Our target is surface-adhesin protein E from Haemophilus influenzae: CSAQIQKAEQNDMKLAPPTDVRSGYIRLVKNVNYYIDSESIWVDNQEPQIVHFDAVVNLDKGLYVYPEPKRYARSVRQYKILNCANYHLTQVRTDFYDEFWGQGLRAAPKKQKKHTLSLTPDTTLYNAAQIICANYGKAFSVDKK

We start from this 79-residue minibinder: DYEFDLYIEQTDESIGQFFTIFVYGDPYLERLLRRYQRGEITAEELADEINDYVEEYYGIGRLNRRRLVNFIRRHIIRQ

Here is the predicted structure of the unmutated complex.
Amino acid sequence: CSAQIQKAEQNDMKLAPPTDVRSGYIRLVKNVNYYIDSESIWVDNQEPQIVHFDAVVNLDKGLYVYPEPKRYARSVRQYKILNCANYHLTQVRTDFYDEFWGQGLRAAPKKQKKHTLSLTPDTTLYNAAQIICANYGKAFSVDKK
Amino acid sequence: DYEFDLYIEQTDESIGQFFTIFVYGDPYLERLLRRYQRGEITAEELADEINDYVEEYYGIGRLNRRRLVNFIRRHIIRQ
């Protein structure tokens, strides 16, 4: 019989994600540990309107994604590609890491595949995309020859 | 580096964390969640689509349907 007091076994991996935001990370949602890693932002080598970036989630509860029984993921890194010309977002991959901030030992689900979606103003990443495109995409504000 | 088949244990805390990981970062899922909040789809429809979608694109094994539906009803506010 599982007593309510014994729920601690299912919650024994409670984490204390950092309250201070690591330098270079931008919180996207108030009170949610969902961030953009600004140091992960880079403009595509072939198409200047294409910008690569990572989102990072610091976890409140460890995830058992490794074969070792005491090892668990503390964060997730999501790899994304943003097209600043049409606001299409490609979700490339989501990987799990055993340290906060998407650091440490990577564990990746085997059967991921990338897919592309349109960003709209009612989505969390839309405002982030506006900022990224304004700061990293080729801007039309420079029109001098 | 390690590759694996991901299966998530089915507690309210773990399911809530799953929403933080996958829903906020995926415009399709985020819009689908808002359709539930507006009453356009049921908790069952949201749960089934979440499971189908994350299995297809993120390689994640199914969440327990009953627990996911119950989580949605208890924790996601409809208007």

Let's walk across the site. The binder's opening loop lies over target V65, F96 and A107 to P109. Its first helix meets target L59, K61 and V76, its second sits by target L117 and T123, and its third reaches target K113 and H115. Every structure and binding outcome here comes from prediction, not measurement. Each candidate is compared with the best design so far, which we call the parent sequence.

## Candidate 1

We begin with Y7->F/E9->D, at two loop positions without steady target contacts. Introduced into this binder, the pair slightly improves predicted binding. D9 now forms a salt bridge with target K61, so the shorter acid may place its charge better, though the edits are not tested separately. Both carry forward.

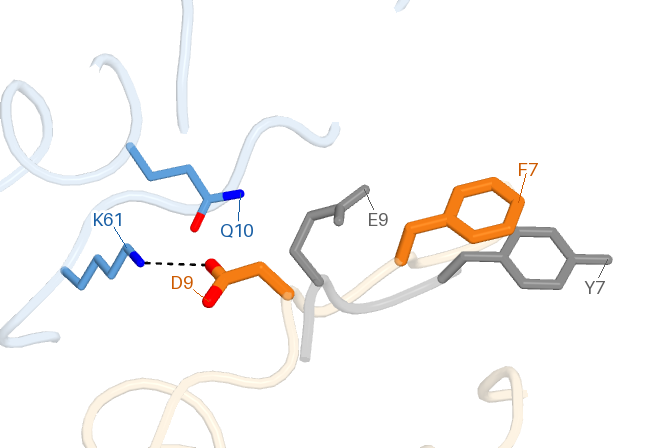
Y7->F/E9->D near target Q10 and K61, with old side chains gray, new ones orange and target residues blue. Each close-up shows one of several predicted models, with close polar atoms joined by dashes; the discussion ignores those that don't recur across predictions.

## Candidate 2

Next come three loop edits, L6->P/T11->S/R62->P. L6 rests on target F96, T11 grazes target Q10 and K61, and R62 has no steady partner. Predicted affinity is about level with the parent sequence, which stays. P6 spreads across target L63, V65 and F96, and S11 hydrogen-bonds to target K61. Losses nearby, including binder D1's salt bridge to target R106, may offset these gains.

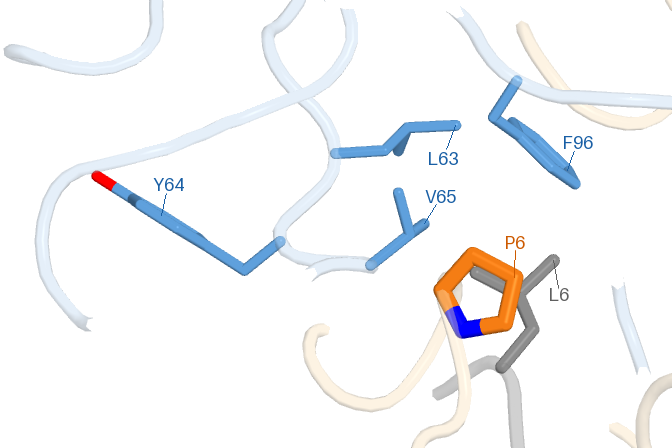
L6->P beside target L63, Y64, V65 and F96.

## Candidate 3

Now consider E3->Y/Q17->A/Y57->W. E3 touches target K110, Q17 in the first helix hydrogen-bonds to the backbone of target D60 and K61, and Y57 in the third lies against target K113 and H115. The modelled hold is neither firmer nor looser, so nothing carries forward. W57 preserves the tyrosine's contacts, while Y3's added packing against target A108 and P109 may compensate for the bonds A17 cannot make.

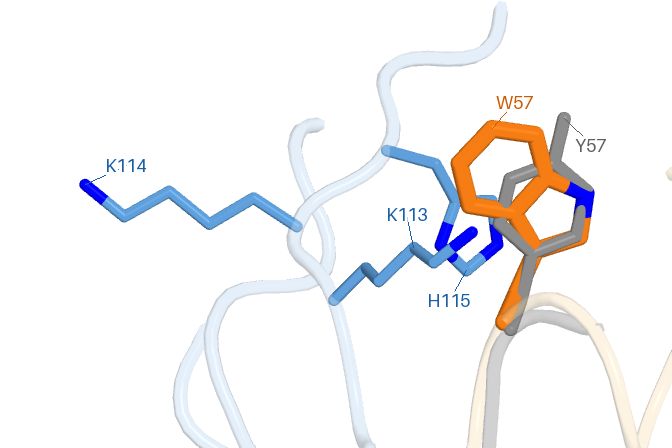
Y57->W beside target K113, K114 and H115.

## Candidate 4

In Y24->I/Y53->S/G59->E, the loop residue Y24 starts out covering target V29, V32, Y34 and T124. Y53 hydrogen-bonds to target H115, and G59 skims the target loop around K111. This sequence is predicted to bind slightly more loosely and is set aside. I24 reaches only target Y34 and S53 loses contact, although E59 meets target K111. The smaller side chains probably cannot span what the tyrosines did.

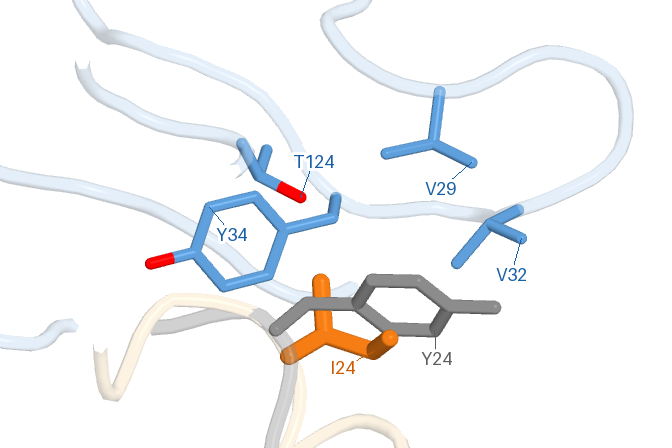
Y24->I with target V29, V32, Y34 and T124.

## Candidate 5

Take Y2->E/E13->D/Y57->N. In the opening loop, Y2 contacts target Y66, P67, L105 and A107. E13 pairs with target K14, and Y57 leans on target K113 and H115. Together, these edits impair predicted binding, and we leave them. E2 hardly engages, D13 touches target Q10 and K61 without the salt bridge, and N57 keeps its backbone bond to target K113 but stops packing there. Losing two aromatic surfaces is a plausible cost.

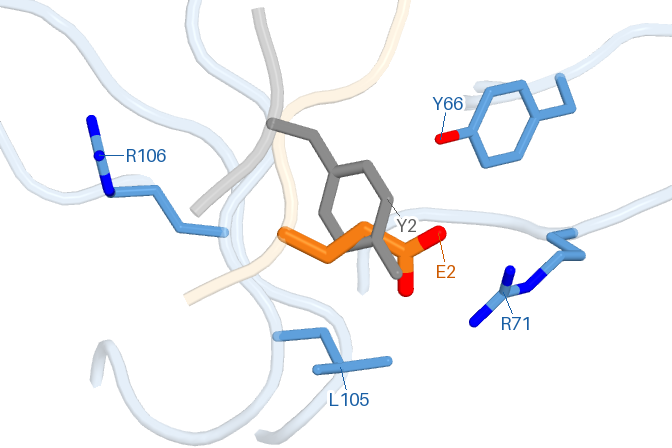
Y2->E near target Y66, R71, L105 and R106, with the old binder laid onto the new pose.

## Candidate 6

Here we have L6->P/R67->K. L6 sits on target F96, while R67, in the fourth helix, makes no steady contact. Computed affinity is essentially retained, and the parent sequence stands. Proline again adds target L63 and V65 while binder D1 lets go of target R106, which suggests an even trade.

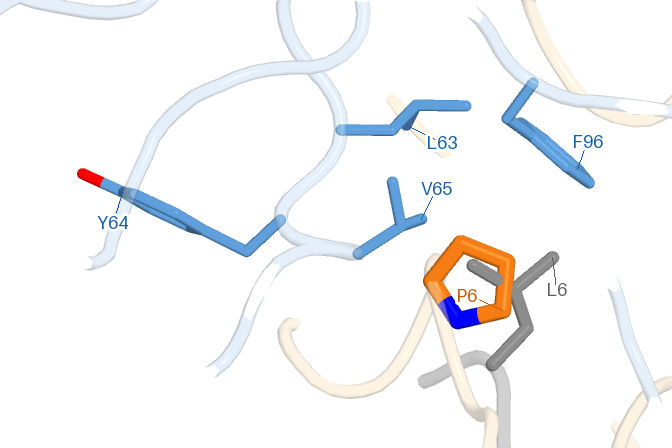
L6->P with target L63, Y64, V65 and F96.

## Candidate 7

What about Y2->E/L6->F/I21->F? Y2 and L6 hold the loop contacts just described, and I21, in the first helix, nestles against target L59 and V76. Judged against the parent sequence, the predicted hold is looser, so the edits are dropped. Both phenylalanines find hydrophobic partners, F21 among target V57, L59 and L63, but E2 makes only glancing contact and binder F4 leaves target F96. Y2->E has now appeared in two setbacks, making it a suspect.

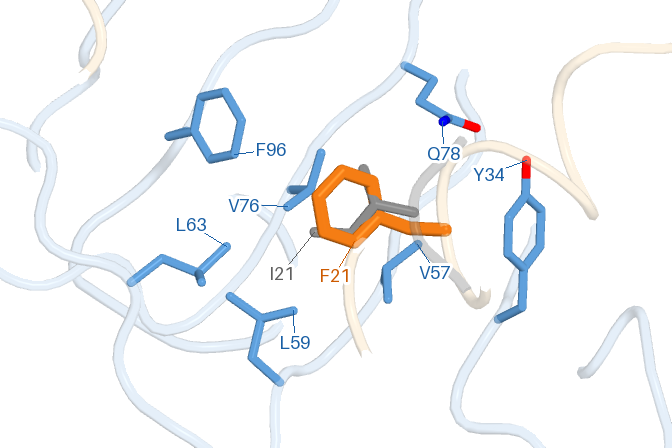
I21->F among target Y34, V57, L59, L63, V76, Q78 and F96.

## Candidate 8

With F22->Y/I60->V, we change a first-helix residue that brushes target Q78 and T94, and a loop residue without steady contact. The sequence is expected to bind about as tightly as before and is not adopted. Y22 settles against target T94, but binder Y24 loses target V29 and Y34, perhaps cancelling any benefit.

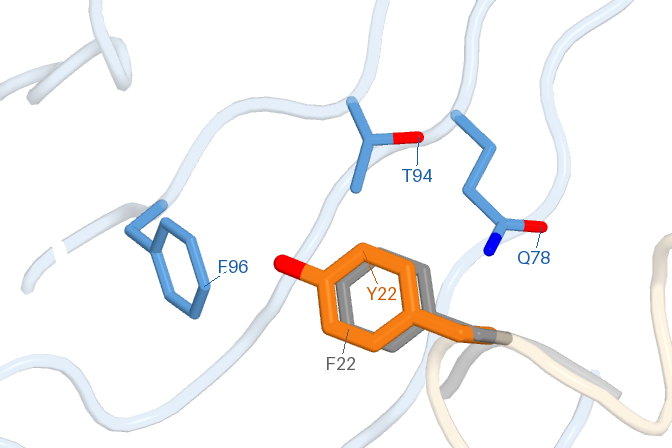
F22->Y near target Q78, T94 and F96.

## Candidate 9

D9->E/E13->D changes the lengths of two acids, which pair with target K61 and K14 respectively. In this binder, the edits slightly impair predicted binding and are not kept. E9 retains its bridge and adds a hydrogen bond to target N11, whereas D13 loses its bridge. Shorter reach at position 13 may be the explanation.

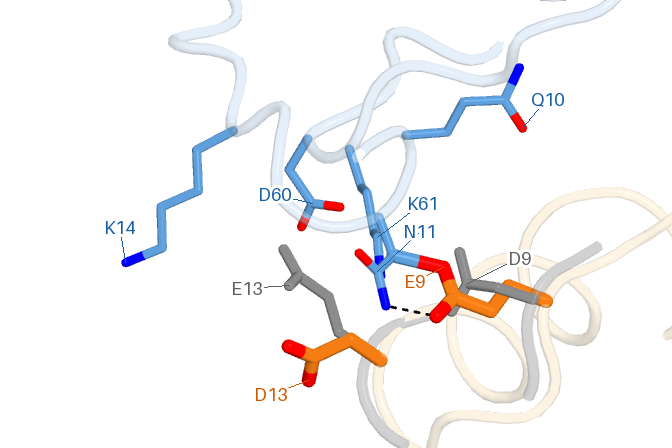
D9->E/E13->D with target Q10, N11, K14, D60 and K61.

## Candidate 10

Next is L6->P/G16->A/T20->I. L6 touches target F96. In the first helix, G16 has no steady partner and T20 only skims target V32, Y34 and V57. Predicted affinity improves, and this becomes the parent sequence. I20 packs against target V32 and V57, P6 covers target L63, V65 and F96, and A16 makes no steady contact. Since proline brought no net gain in earlier combinations, the benefit may come from isoleucine matching the hydrophobic valines, alanine steadying the helix, or all three edits together.

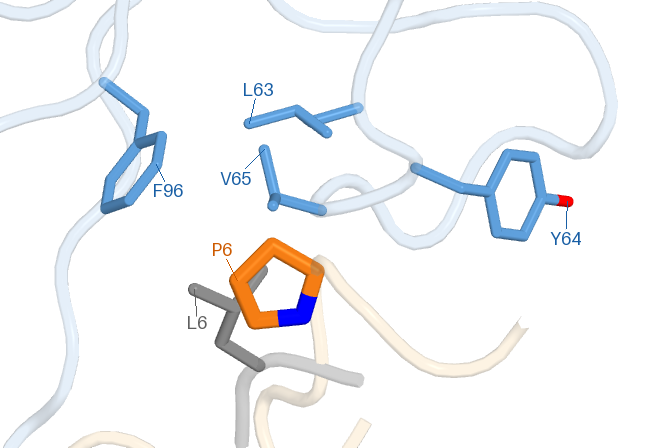
L6->P against target L63, Y64, V65 and F96.

## Candidate 11

Now to I20->T/Y57->N/I60->V. I20 contacts target V32 and V57, Y57 contacts target K113 and H115, and I60 currently reaches target F96. The modelled hold is looser, so the parent sequence stays. T20 still touches both valines, but N57 stops packing against target K113 and V60 loses target F96. Each edit removes nonpolar surface, and any could contribute.

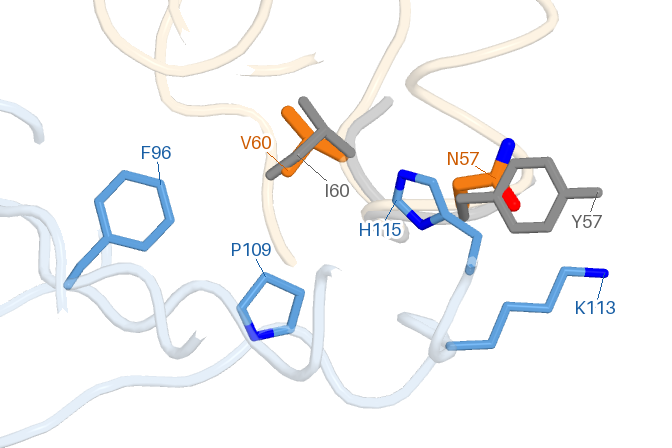
Y57->N/I60->V near target F96, P109, K113 and H115.

## Candidate 12

Consider F22->Y/I50->L/G61->A. F22 grazes target Q78, while I50 in the third helix and G61 in the following loop have no steady target partners. This sequence is predicted to bind slightly more tightly, and all three edits carry forward. Binder Y22 and Y58 now both meet target T94. L50 and A61 stay off the interface, so any contribution from them is presumably indirect.

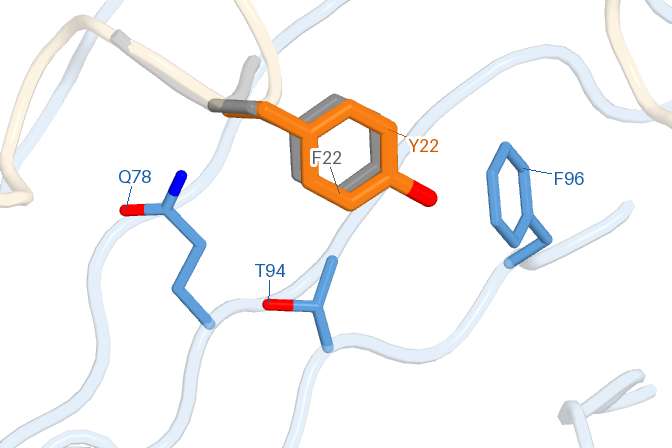
F22->Y beside target Q78, T94 and F96.

## Candidate 13

D9->E/P27->N/R34->Q alters the partner of target K61 and two second-helix residues. P27 rests on target L89, L117 and T123, and R34 forms a salt bridge with target D122. The edits have no appreciable effect on predicted binding and are left behind. E9 keeps its bridge, N27 hydrogen-bonds to target S118 and T123, and Q34 holds only the backbone of target D122. New polar contacts may make up for lost packing and charge pairing.

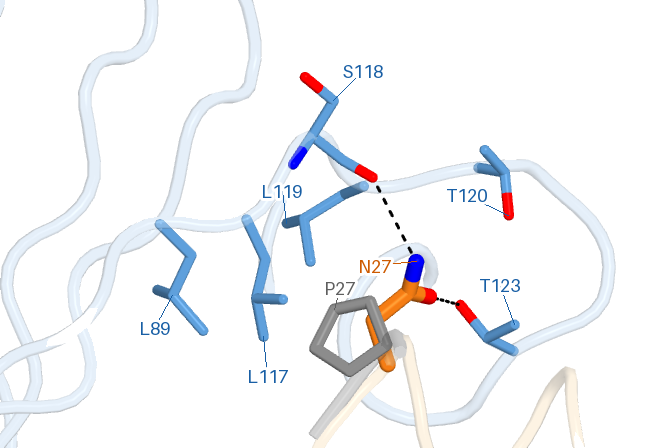
P27->N among target L89, L117, S118, L119, T120 and T123.

## Candidate 14

We turn to F4->Y/P6->V/Y22->N. F4 lies among target V65, F96 and A107 to P109, P6 covers target L63, V65 and F96, and Y22 meets target T94. Predicted affinity falls far below that of the parent sequence, which stays. Y4 loses target F96 and P109, V6 exchanges target L63 for P109, and N22 disengages. The added hydroxyl at position 4 may suit this hydrophobic patch poorly, but we cannot blame it alone.

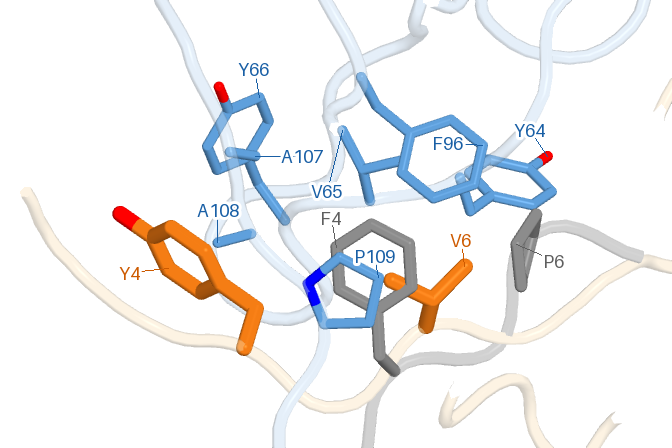
F4->Y/P6->V near target V65, Y66, F96 and A107 to P109, with the old binder laid onto the new pose.

## Candidate 15

In E13->K/D26->M/R34->N, E13 starts out just brushing target K61, the loop residue D26 hydrogen-bonds to target H115, and R34 pairs with target D122. The computed hold is looser than the parent sequence's, and nothing is kept. K13 touches target D60 and K61, M26 lies against target Q91 and H115, and N34 scarcely reaches target D122. Binder positions 26 and 53 both lose their hydrogen bonds to target H115, suggesting that packing does not replace this polar network.

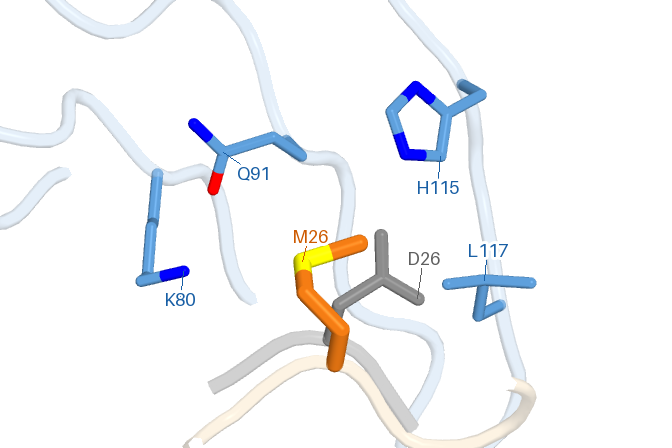
D26->M with target K80, Q91, H115 and L117.

## Candidate 16

D9->W/I20->W replaces the acid paired with target K61 and the isoleucine on target V32 and V57. The sequence is predicted to bind more loosely and is set aside. W9 finds target L63 but cannot form a salt bridge, and W20 leaves the valines for target D60. Tryptophan may be too bulky for the isoleucine's place.

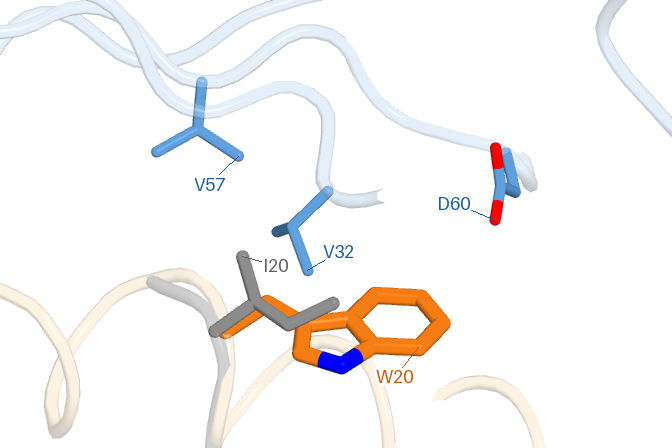
I20->W near target V32, V57 and D60.

## Candidate 17

Y22->F/A61->G reverses two earlier edits. Y22 touches target T94, and A61 has no steady contact. The pair leaves predicted binding about the same, so the parent sequence stands. F22 loses the contact with target T94, suggesting it matters little. That hints at a role for I50->L in the earlier slight gain, though its contacts offer no explanation.

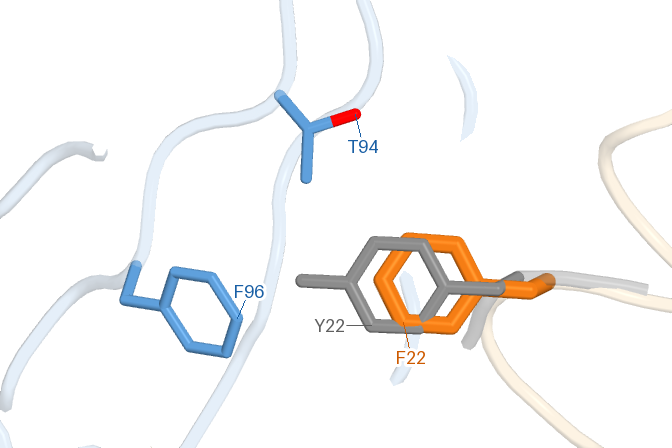
Y22->F beside target T94 and F96.

## What the predictions favor

The best design is candidate 12, predicted to bind far better than the start, with a confidently modelled interface. It carries Y7->F/E9->D, L6->P/G16->A/T20->I and F22->Y/I50->L/G61->A.

Here is its sequence: DYEFDPFIDQTDESIAQFFIIYVYGDPYLERLLRRYQRGEITAEELADELNDYVEEYYGIARLNRRRLVNFIRRHIIRQ

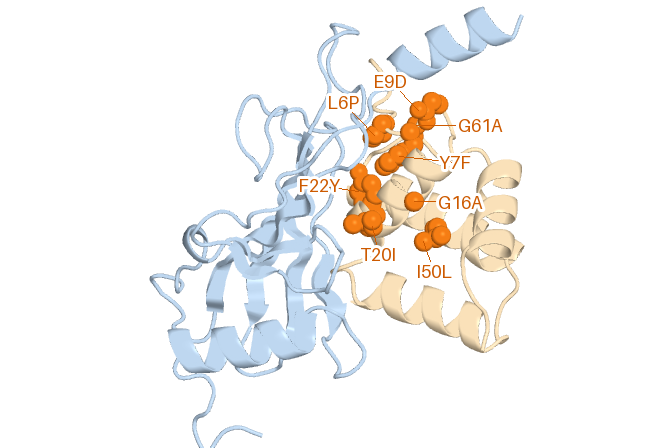
The final complex, with the target pale blue, the binder pale orange and side chains that differ from the start as orange spheres.

So what does this target want? Remembering that the edits came in groups, the predictions favor hydrophobic side chains of fitting size: binder F4 and P6 over target V65 and F96, I20 on target V32 and V57, and I21 on target L59 and V76. They also favor aromatics at binder positions 2, 24 and 57, the last apparently accepting tryptophan.

Around that packing, they favor an acid at binder position 9 for target K61, hydrogen bonds from binder D26 and Y53 to target H115, and a polar side chain at position 34 long enough to reach target D122. On the binder, they caution against an acid at 2, tryptophans at 9 and 20, methionine at 26, asparagine at 57 and, above all, the combination F4->Y/P6->V/Y22->N.